The binder covered a surface of antibiotic biosynthesis monooxygenase, from Gammaproteobacteria, that was made up of a helical stretch, the strands beside it and an adjoining loop. The binder was a nanobody (VHH), and residues are numbered sequentially along each chain, not by an antibody scheme. All structures were computed rather than measured, so every effect on binding reported here is a prediction.

Target sequence: MAIGMIARIKIQEGKNDEFEAVFKKLEAAVAENEDGCNFYSCHRTEDPNVYVVLEQYKDGDAMAAHGKSDHFRTFGREMGAFMDGRPDLEQLTSIS

Starting binder sequence: QVQLQESGGGLVQAGGSLRLSCAASGNIFFPFDYGWYRQAPGKERELVAGINAYLGTDYADSVKGRFTISRDNAKNTVYLQMNSLKPEDTAVYYCAVSSSISGFREEEYDYWGQGTQVTVSS

This is the structural model for those sequences.
Amino acid sequence: MAIGMIARIKIQEGKNDEFEAVFKKLEAAVAENEDGCNFYSCHRTEDPNVYVVLEQYKDGDAMAAHGKSDHFRTFGREMGAFMDGRPDLEQLTSIS
Amino acid sequence: QVQLQESGGGLVQAGGSLRLSCAASGNIFFPFDYGWYRQAPGKERELVAGINAYLGTDYADSVKGRFTISRDNAKNTVYLQMNSLKPEDTAVYYCAVSSSISGFREEEYDYWGQGTQVTVSS
Repeated sequence: MAIGMIARIKIQEGKNDEFEAVFKKLEAAVAENEDGCNFYSCHRTEDPNVYVVLEQYKDGDAMAAHGKSDHFRTFGREMGAFMDGRPDLEQLTSIS
Repeated sequence: QVQLQESGGGLVQAGGSLRLSCAASGNIFFPFDYGWYRQAPGKERELVAGINAYLGTDYADSVKGRFTISRDNAKNTVYLQMNSLKPEDTAVYYCAVSSSISGFREEEYDYWGQGTQVTVSS
């Protein structure tokens, strides 16, 4: 069963360009290095200070690999400088 | 404010097992990283195991294959299953939590427990 993850990230006012630039690097690294990640994509919302990341992993091992990866840890720390608090995370199970 | 309470320590003979628990309470909805650290007398505190919100784990080489970290997000609790215990595992064990990505680096953890003693006799 594929595992979905929704991450809701609030950012510091006025830090949109900086946050998006770092997140694009993370998206590229995920695409290059994580065969078990079906999609990993950050989206703007109606609130300009809130982003939503949509993620899907083919199984629990793929999700664990994402969490252990150097690129996740490196870029996650870098984007933390622009965030306002911790992400809200919700884990989902695919019906397929 | 986050408070951490460890439990499950004690005295055990070599080859035995213990399960440590650490319950997080307070103003924390979803801890991002948990870590277990230990400190033996006269030694520096060292990482034993870490687990993040994506269930990514890391272990000290000295405990790989013997210890398993896990988390129950509904209970805001982290566990350390310790099997095949050795006298050199004797230490005070601390749990730690970060509300952000820590990479399991000691200086990045926001909150620490008081510690629980594990003593392994030969």

Each variant was compared with the template, the best design up to that point. Replacements always refer to the binder.

The complex bearing F29D, in CDR1, was predicted to be about as tight as that of the template. Binder F29 had only grazed target R86 and D88, and the aspartate kept a marginal contact with R86. The ring apparently contributed little, and the template was unchanged.

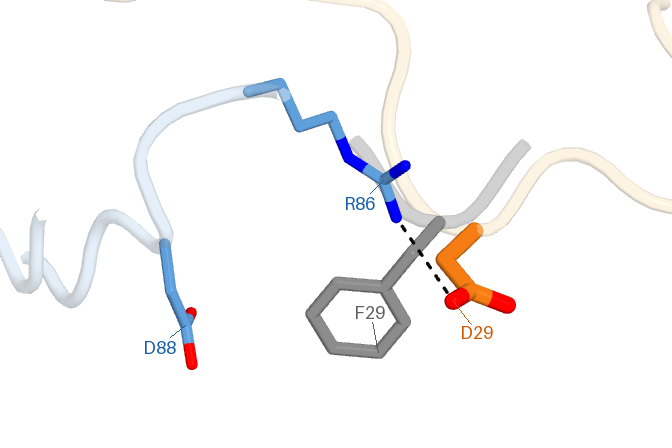
F29D is shown with target R86 and D88, with the old side chain in gray, the new one in orange and target residues in blue. Only one of the repeated predictions is pictured each time, with dashes for its possible hydrogen bonds; the text follows the consensus of the predictions, so the two can differ.

Introducing F30P in CDR1 and S99D in CDR3 raised the predicted affinity. Position 30 remained at the fringe of target R86, whereas D99 packed against this arginine, which the serine had hardly reached. Binder F29 also settled against R86, while binder E108 stopped packing on target R77. Proline may have stiffened the loop, and aspartate complements arginine in charge, but their contributions were not separated. Both entered the template.

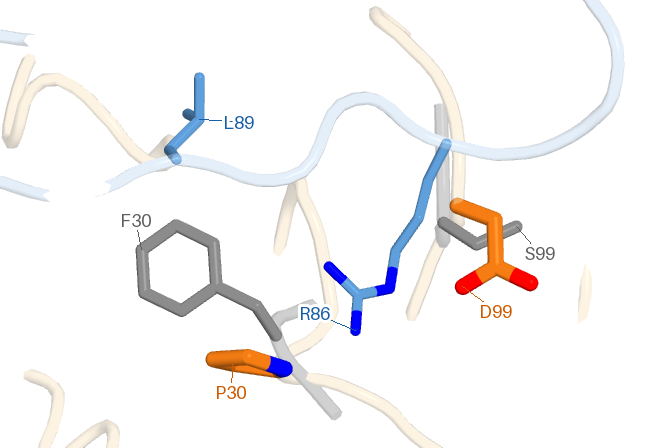
F30P and S99D are shown with target R86 and L89.

After E108Y, in CDR3, predicted affinity held. The glutamate's salt bridge with target R77 gave way to tyrosine packing on the same residue. Arginine can pair with either an acid or an aromatic ring, and here the exchange seemed even. The template kept E108.

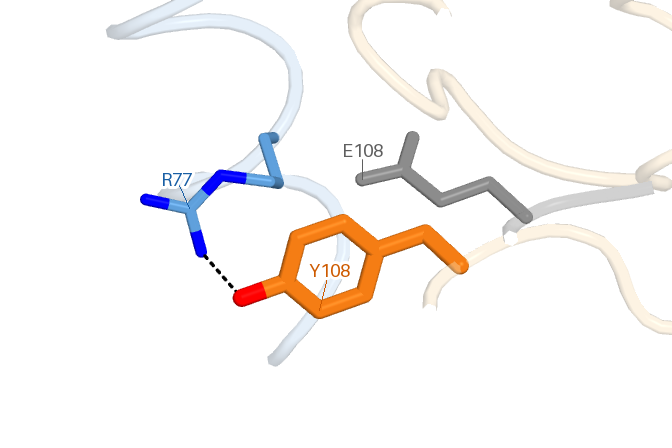
E108Y is shown with target R77.

For A53D with L55V, both in CDR2, the likely result was no change in binding. D53 formed a salt bridge with target R86 and packed on L89, which the alanine had only brushed. V55 lay against target A64, G67 and K68, whereas the leucine had rested on M63. The pose shifted: binder D58 gained a salt bridge with target K68, but binder F32 left target F72, and binder N52 lost its hydrogen bond to the target G67 backbone. Gains and losses may have cancelled, and neither replacement was kept.

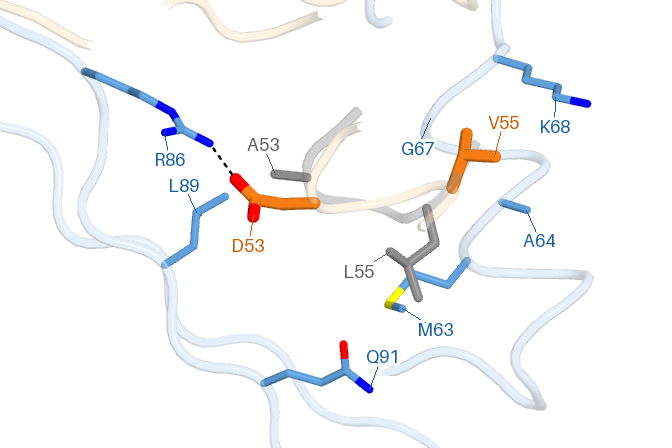
A53D and L55V are shown with target M63, A64, G67, K68, R86, L89 and Q91.

With F29D, now alongside P30 and D99, modelled binding remained comparable. The packing of F29 on target R86 was lost, but its backbone hydrogen bond to R86 survived, and binder E108 resumed packing on target R77. A main-chain bond needs no particular side chain, which may explain the tolerance. The template retained F29.

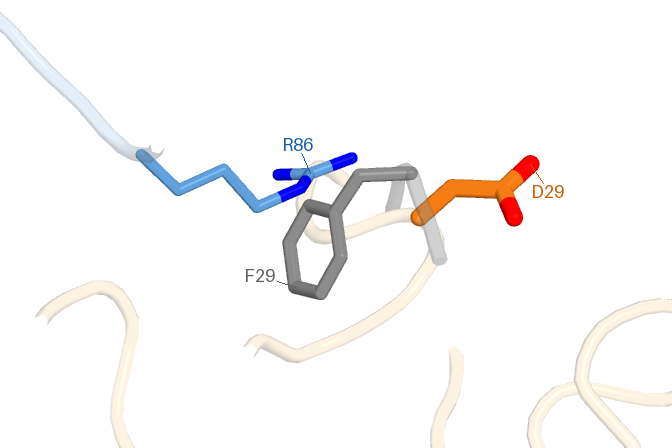
F29D is shown with target R86.

Swapped into the template, R105K in CDR3 impaired predicted binding. Binder R105 had packed on target R77 despite their like charges, and the lysine variant could not be placed reliably on the target. Flat guanidinium groups can stack, so lysine may have kept the repulsion while losing that packing. It was not adopted.

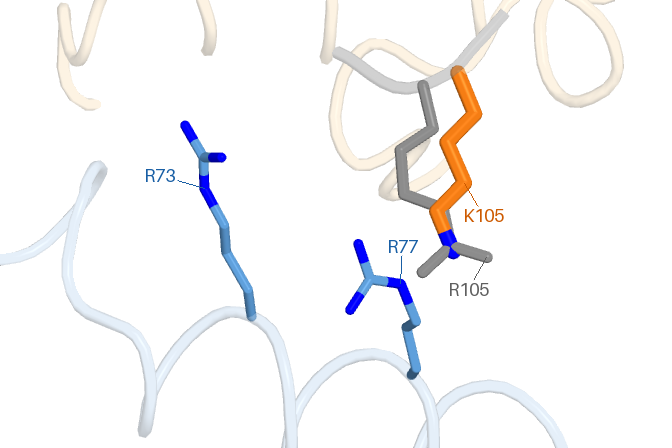
R105K is shown with target R73 and R77.

The complex bearing G103L, also in CDR3, was likely looser than that of the template. The glycine had made only slight contact with target R73, and the variant's position on the target was uncertain. Leucine may have crowded the site or restricted a backbone conformation open to glycine, though the contacts did not settle this. G103 stayed.

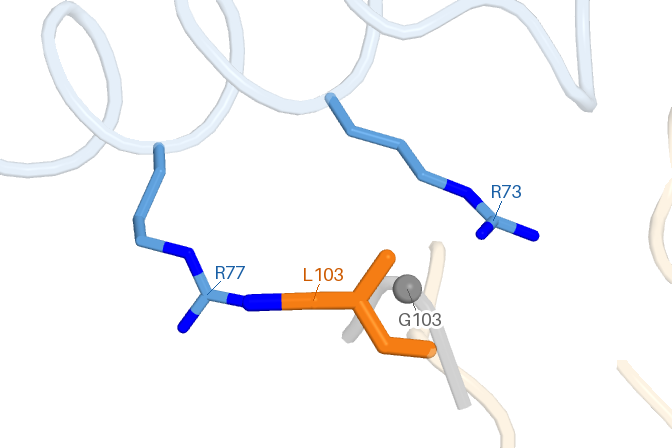
G103L is shown with target R73 and R77.

Introducing F29R and P30Y lowered the predicted affinity. In the template, F29 packed on target R86 and bonded to it through the backbone, with P30 at its edge; the variant had no dependable binding geometry. A positive charge beside R86 or the loss of proline's constraint could have been responsible. The pair was discarded.

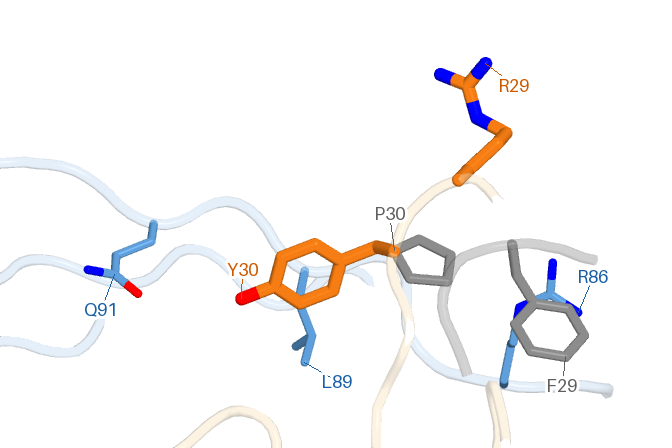
F29R and P30Y are shown with target R86, L89 and Q91.

As a result of Y54T, in CDR2, predicted affinity decreased sharply. Binder Y54 had filled a pocket formed by target M5, E55, Y57, M63, H66, G67 and F72, and had hydrogen-bonded to E55. No convincing complex emerged with threonine, which was probably too short to fill the pocket or reach the glutamate. The template kept Y54.

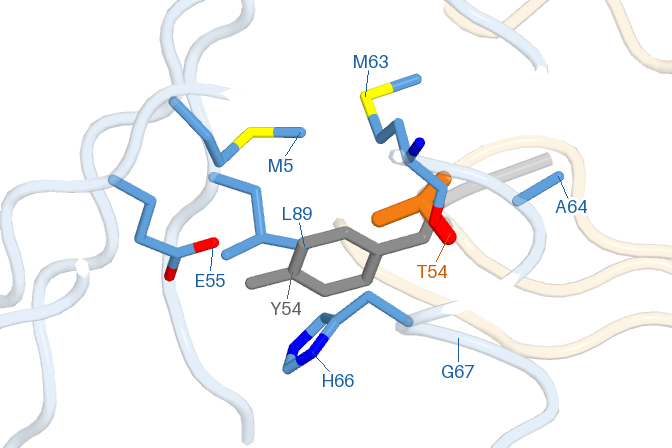
Y54T is shown with target M5, E55, M63, A64, H66, G67 and L89, with the variant superimposed on the template's pose.

For N52D, in CDR2, the likely result was better binding. The asparagine had packed on target G67 and hydrogen-bonded to its backbone, whereas the aspartate lay only loosely near G67, K68 and R73. Binder F32 also lost its packing on target F72. These contacts did not explain the gain, although longer-range attraction to K68 and R73 was plausible. D52 joined the template.

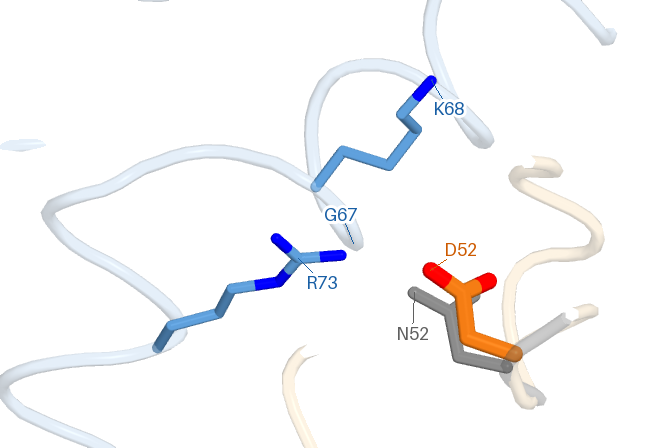
N52D is shown with target G67, K68 and R73.

With E108Y, now alongside D52, modelled binding improved. The glutamate in this template scarcely reached target R77, while the tyrosine packed against it. Binder I101 gained packing and a backbone hydrogen bond with R77, and binder R105 no longer sat close to that like charge. Unlike in the earlier test, there was no salt bridge to give up, which may explain the different outcome. Y108 was carried forward.

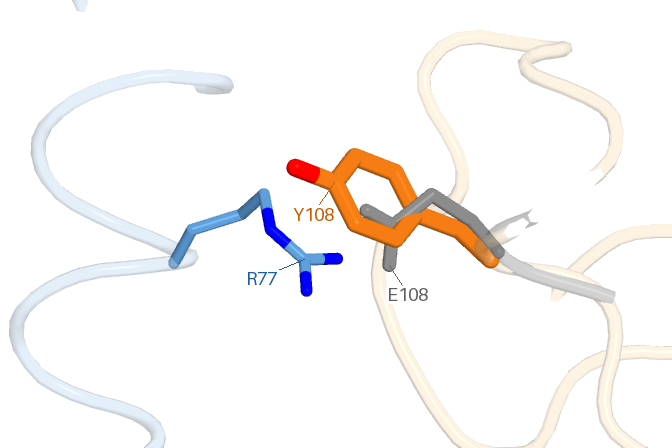
E108Y is shown with target R77.

Swapped into the template, Y54F severely impaired predicted binding. The phenylalanine lacked the hydrogen bond to target E55 and retained only F72 among the pocket contacts, and binder I101 stopped packing on target R77. Since only a hydroxyl had been removed, its bond to E55 appeared to hold the ring in the pocket. The replacement was rejected.

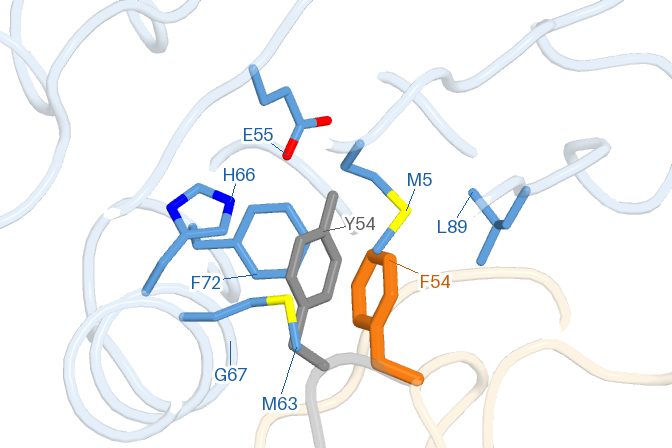
Y54F is shown with target M5, E55, M63, H66, G67, F72 and L89.

The complex bearing D99M was likely no different in strength from that of the template. Both side chains made only glancing contact with target R86, although the variant lost the backbone hydrogen bond from binder F29 to R86. A negative charge at position 99 thus seemed dispensable in this setting. The template kept D99.

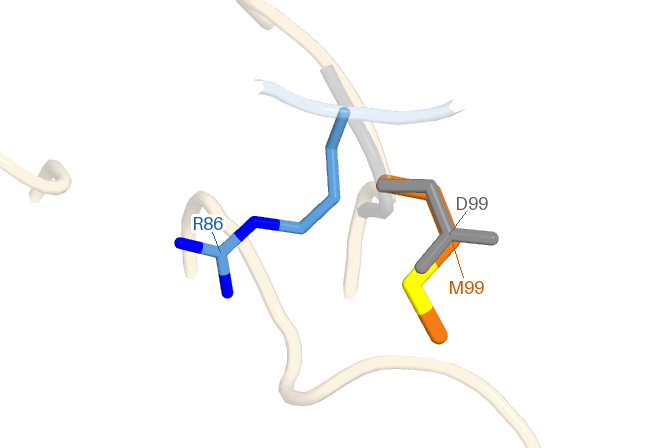
D99M is shown with target R86.

Introducing F32V in CDR1 and G103Q in CDR3 greatly lowered the predicted affinity. Binder F32 had packed on target P87 and L89, whereas the smaller valine packed on R86 instead. Q103 pressed against target R73, which the glycine had only skimmed. Lost hydrophobic packing was a plausible cause, but so was the loss of glycine, given the result for G103L. Neither replacement was retained.

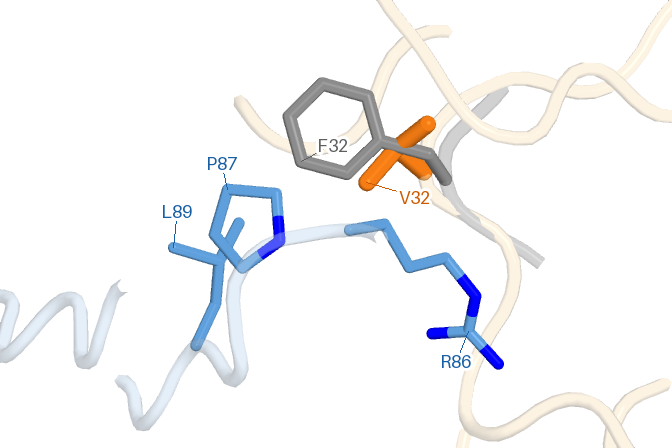
F32V is shown with target R86, P87 and L89.

As a result of F32H and D52W, predicted affinity decreased steeply, and no reliable arrangement of the complex was found. Histidine put a more polar ring where F32 had met target P87 and L89. Tryptophan added bulk and removed the negative charge near target G67, K68 and R73. Either could have done the damage, and the template was unchanged.

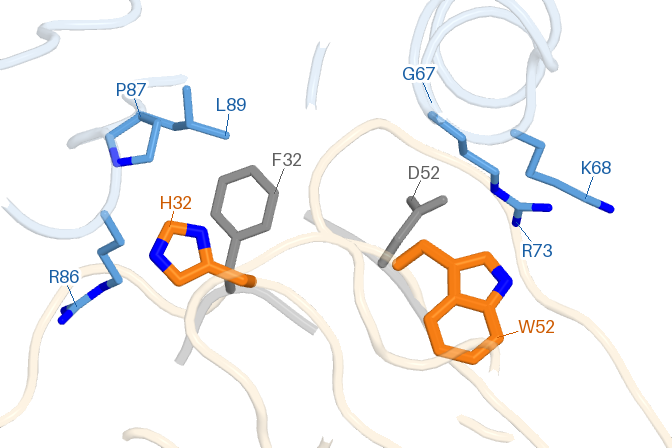
F32H and D52W are shown with target G67, K68, R73, R86, P87 and L89, with the variant superimposed on the template's pose.

For F29I with Y54W, the likely result was much worse binding. The variant lacked a trustworthy pose, so neither the backbone bond from position 29 to target R86 nor the pocket contacts of position 54 could be confirmed. Tryptophan is larger than tyrosine and has no hydroxyl to offer target E55. The other results at position 54 made it the likelier cause, but it was not tested alone. Both were dropped.

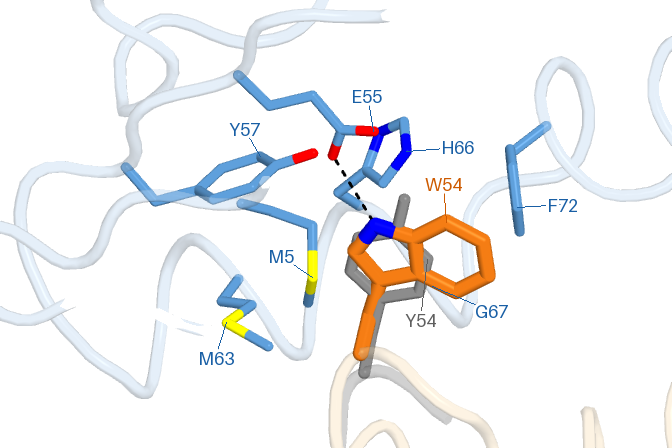
Y54W is shown with target M5, E55, Y57, M63, H66, G67 and F72.

With F29L in CDR1 and S100N in CDR3, modelled binding improved. L29 preserved the backbone hydrogen bond to target R86 and added packing on R86 and D88, and binder N27 also came to rest on R86. Position 100 exchanged a faint contact with target R77 for similarly faint ones with G76, G80 and M83. The contacts suggested a closer fit of CDR1, though neither replacement was isolated. Both were adopted.

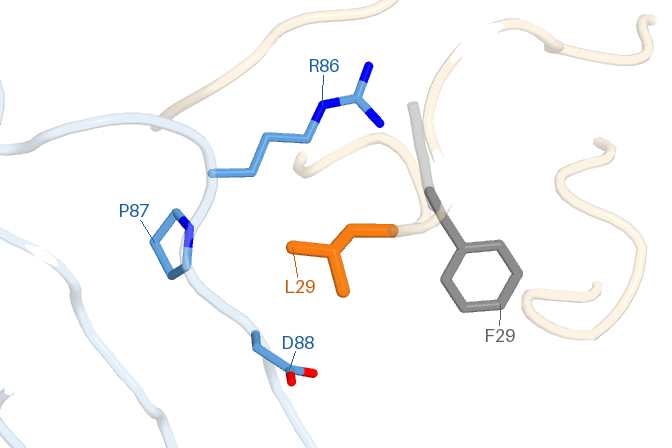
F29L is shown with target R86, P87 and D88.

This variant was the best design overall. It carried F29L, F30P, N52D, S99D, S100N and E108Y, was predicted to bind far better than the starting binder, and had a confidently modelled interface.

Final binder sequence: QVQLQESGGGLVQAGGSLRLSCAASGNILPPFDYGWYRQAPGKERELVAGIDAYLGTDYADSVKGRFTISRDNAKNTVYLQMNSLKPEDTAVYYCAVSDNISGFREEYYDYWGQGTQVTVSS

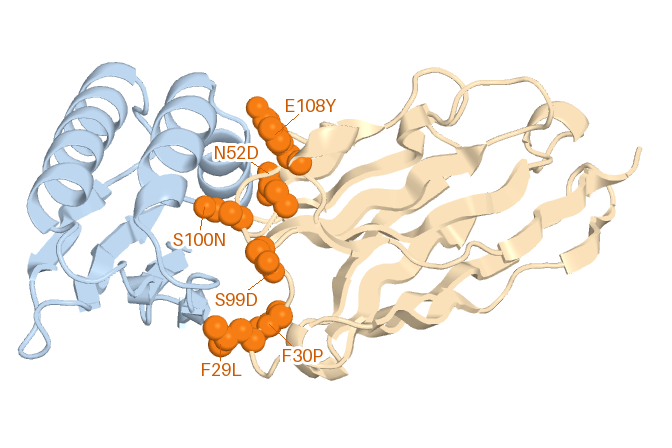
The whole final complex is shown with the target in pale blue, the binder in pale orange and the side chains that differ from the start as orange spheres.

Taken together, the predictions favored a tyrosine at binder position 54, with its ring in the pocket around target M5, M63, H66 and F72 and its hydroxyl bonded to E55. Beside it, binder L55 covered target M63, and the backbone of binder T57 bonded to target K68. An aspartate was preferred to asparagine at binder position 52, near target K68 and R73. Target R86 was best served by a close-fitting CDR1, with backbone hydrogen bonds from L29 and P30 and packing from N27, L29 and P31. Binder D99 added a salt bridge to R86 in the final complex, although methionine had been tolerated there earlier. The favored design also placed the hydrophobic ring of binder F32 on target P87 and L89, the aliphatic binder I101 along target F72, R73, G76 and R77, and the aromatic binder Y108 against R77.

The predictions disfavored every tested departure from binder Y54, even phenylalanine, as well as leucine in place of G103 and lysine in place of R105. Smaller or more polar residues at binder position 32, tryptophan at 52, glutamine at 103, and arginine at 29 with tyrosine at 30 also warranted caution, although these were tested only in pairs.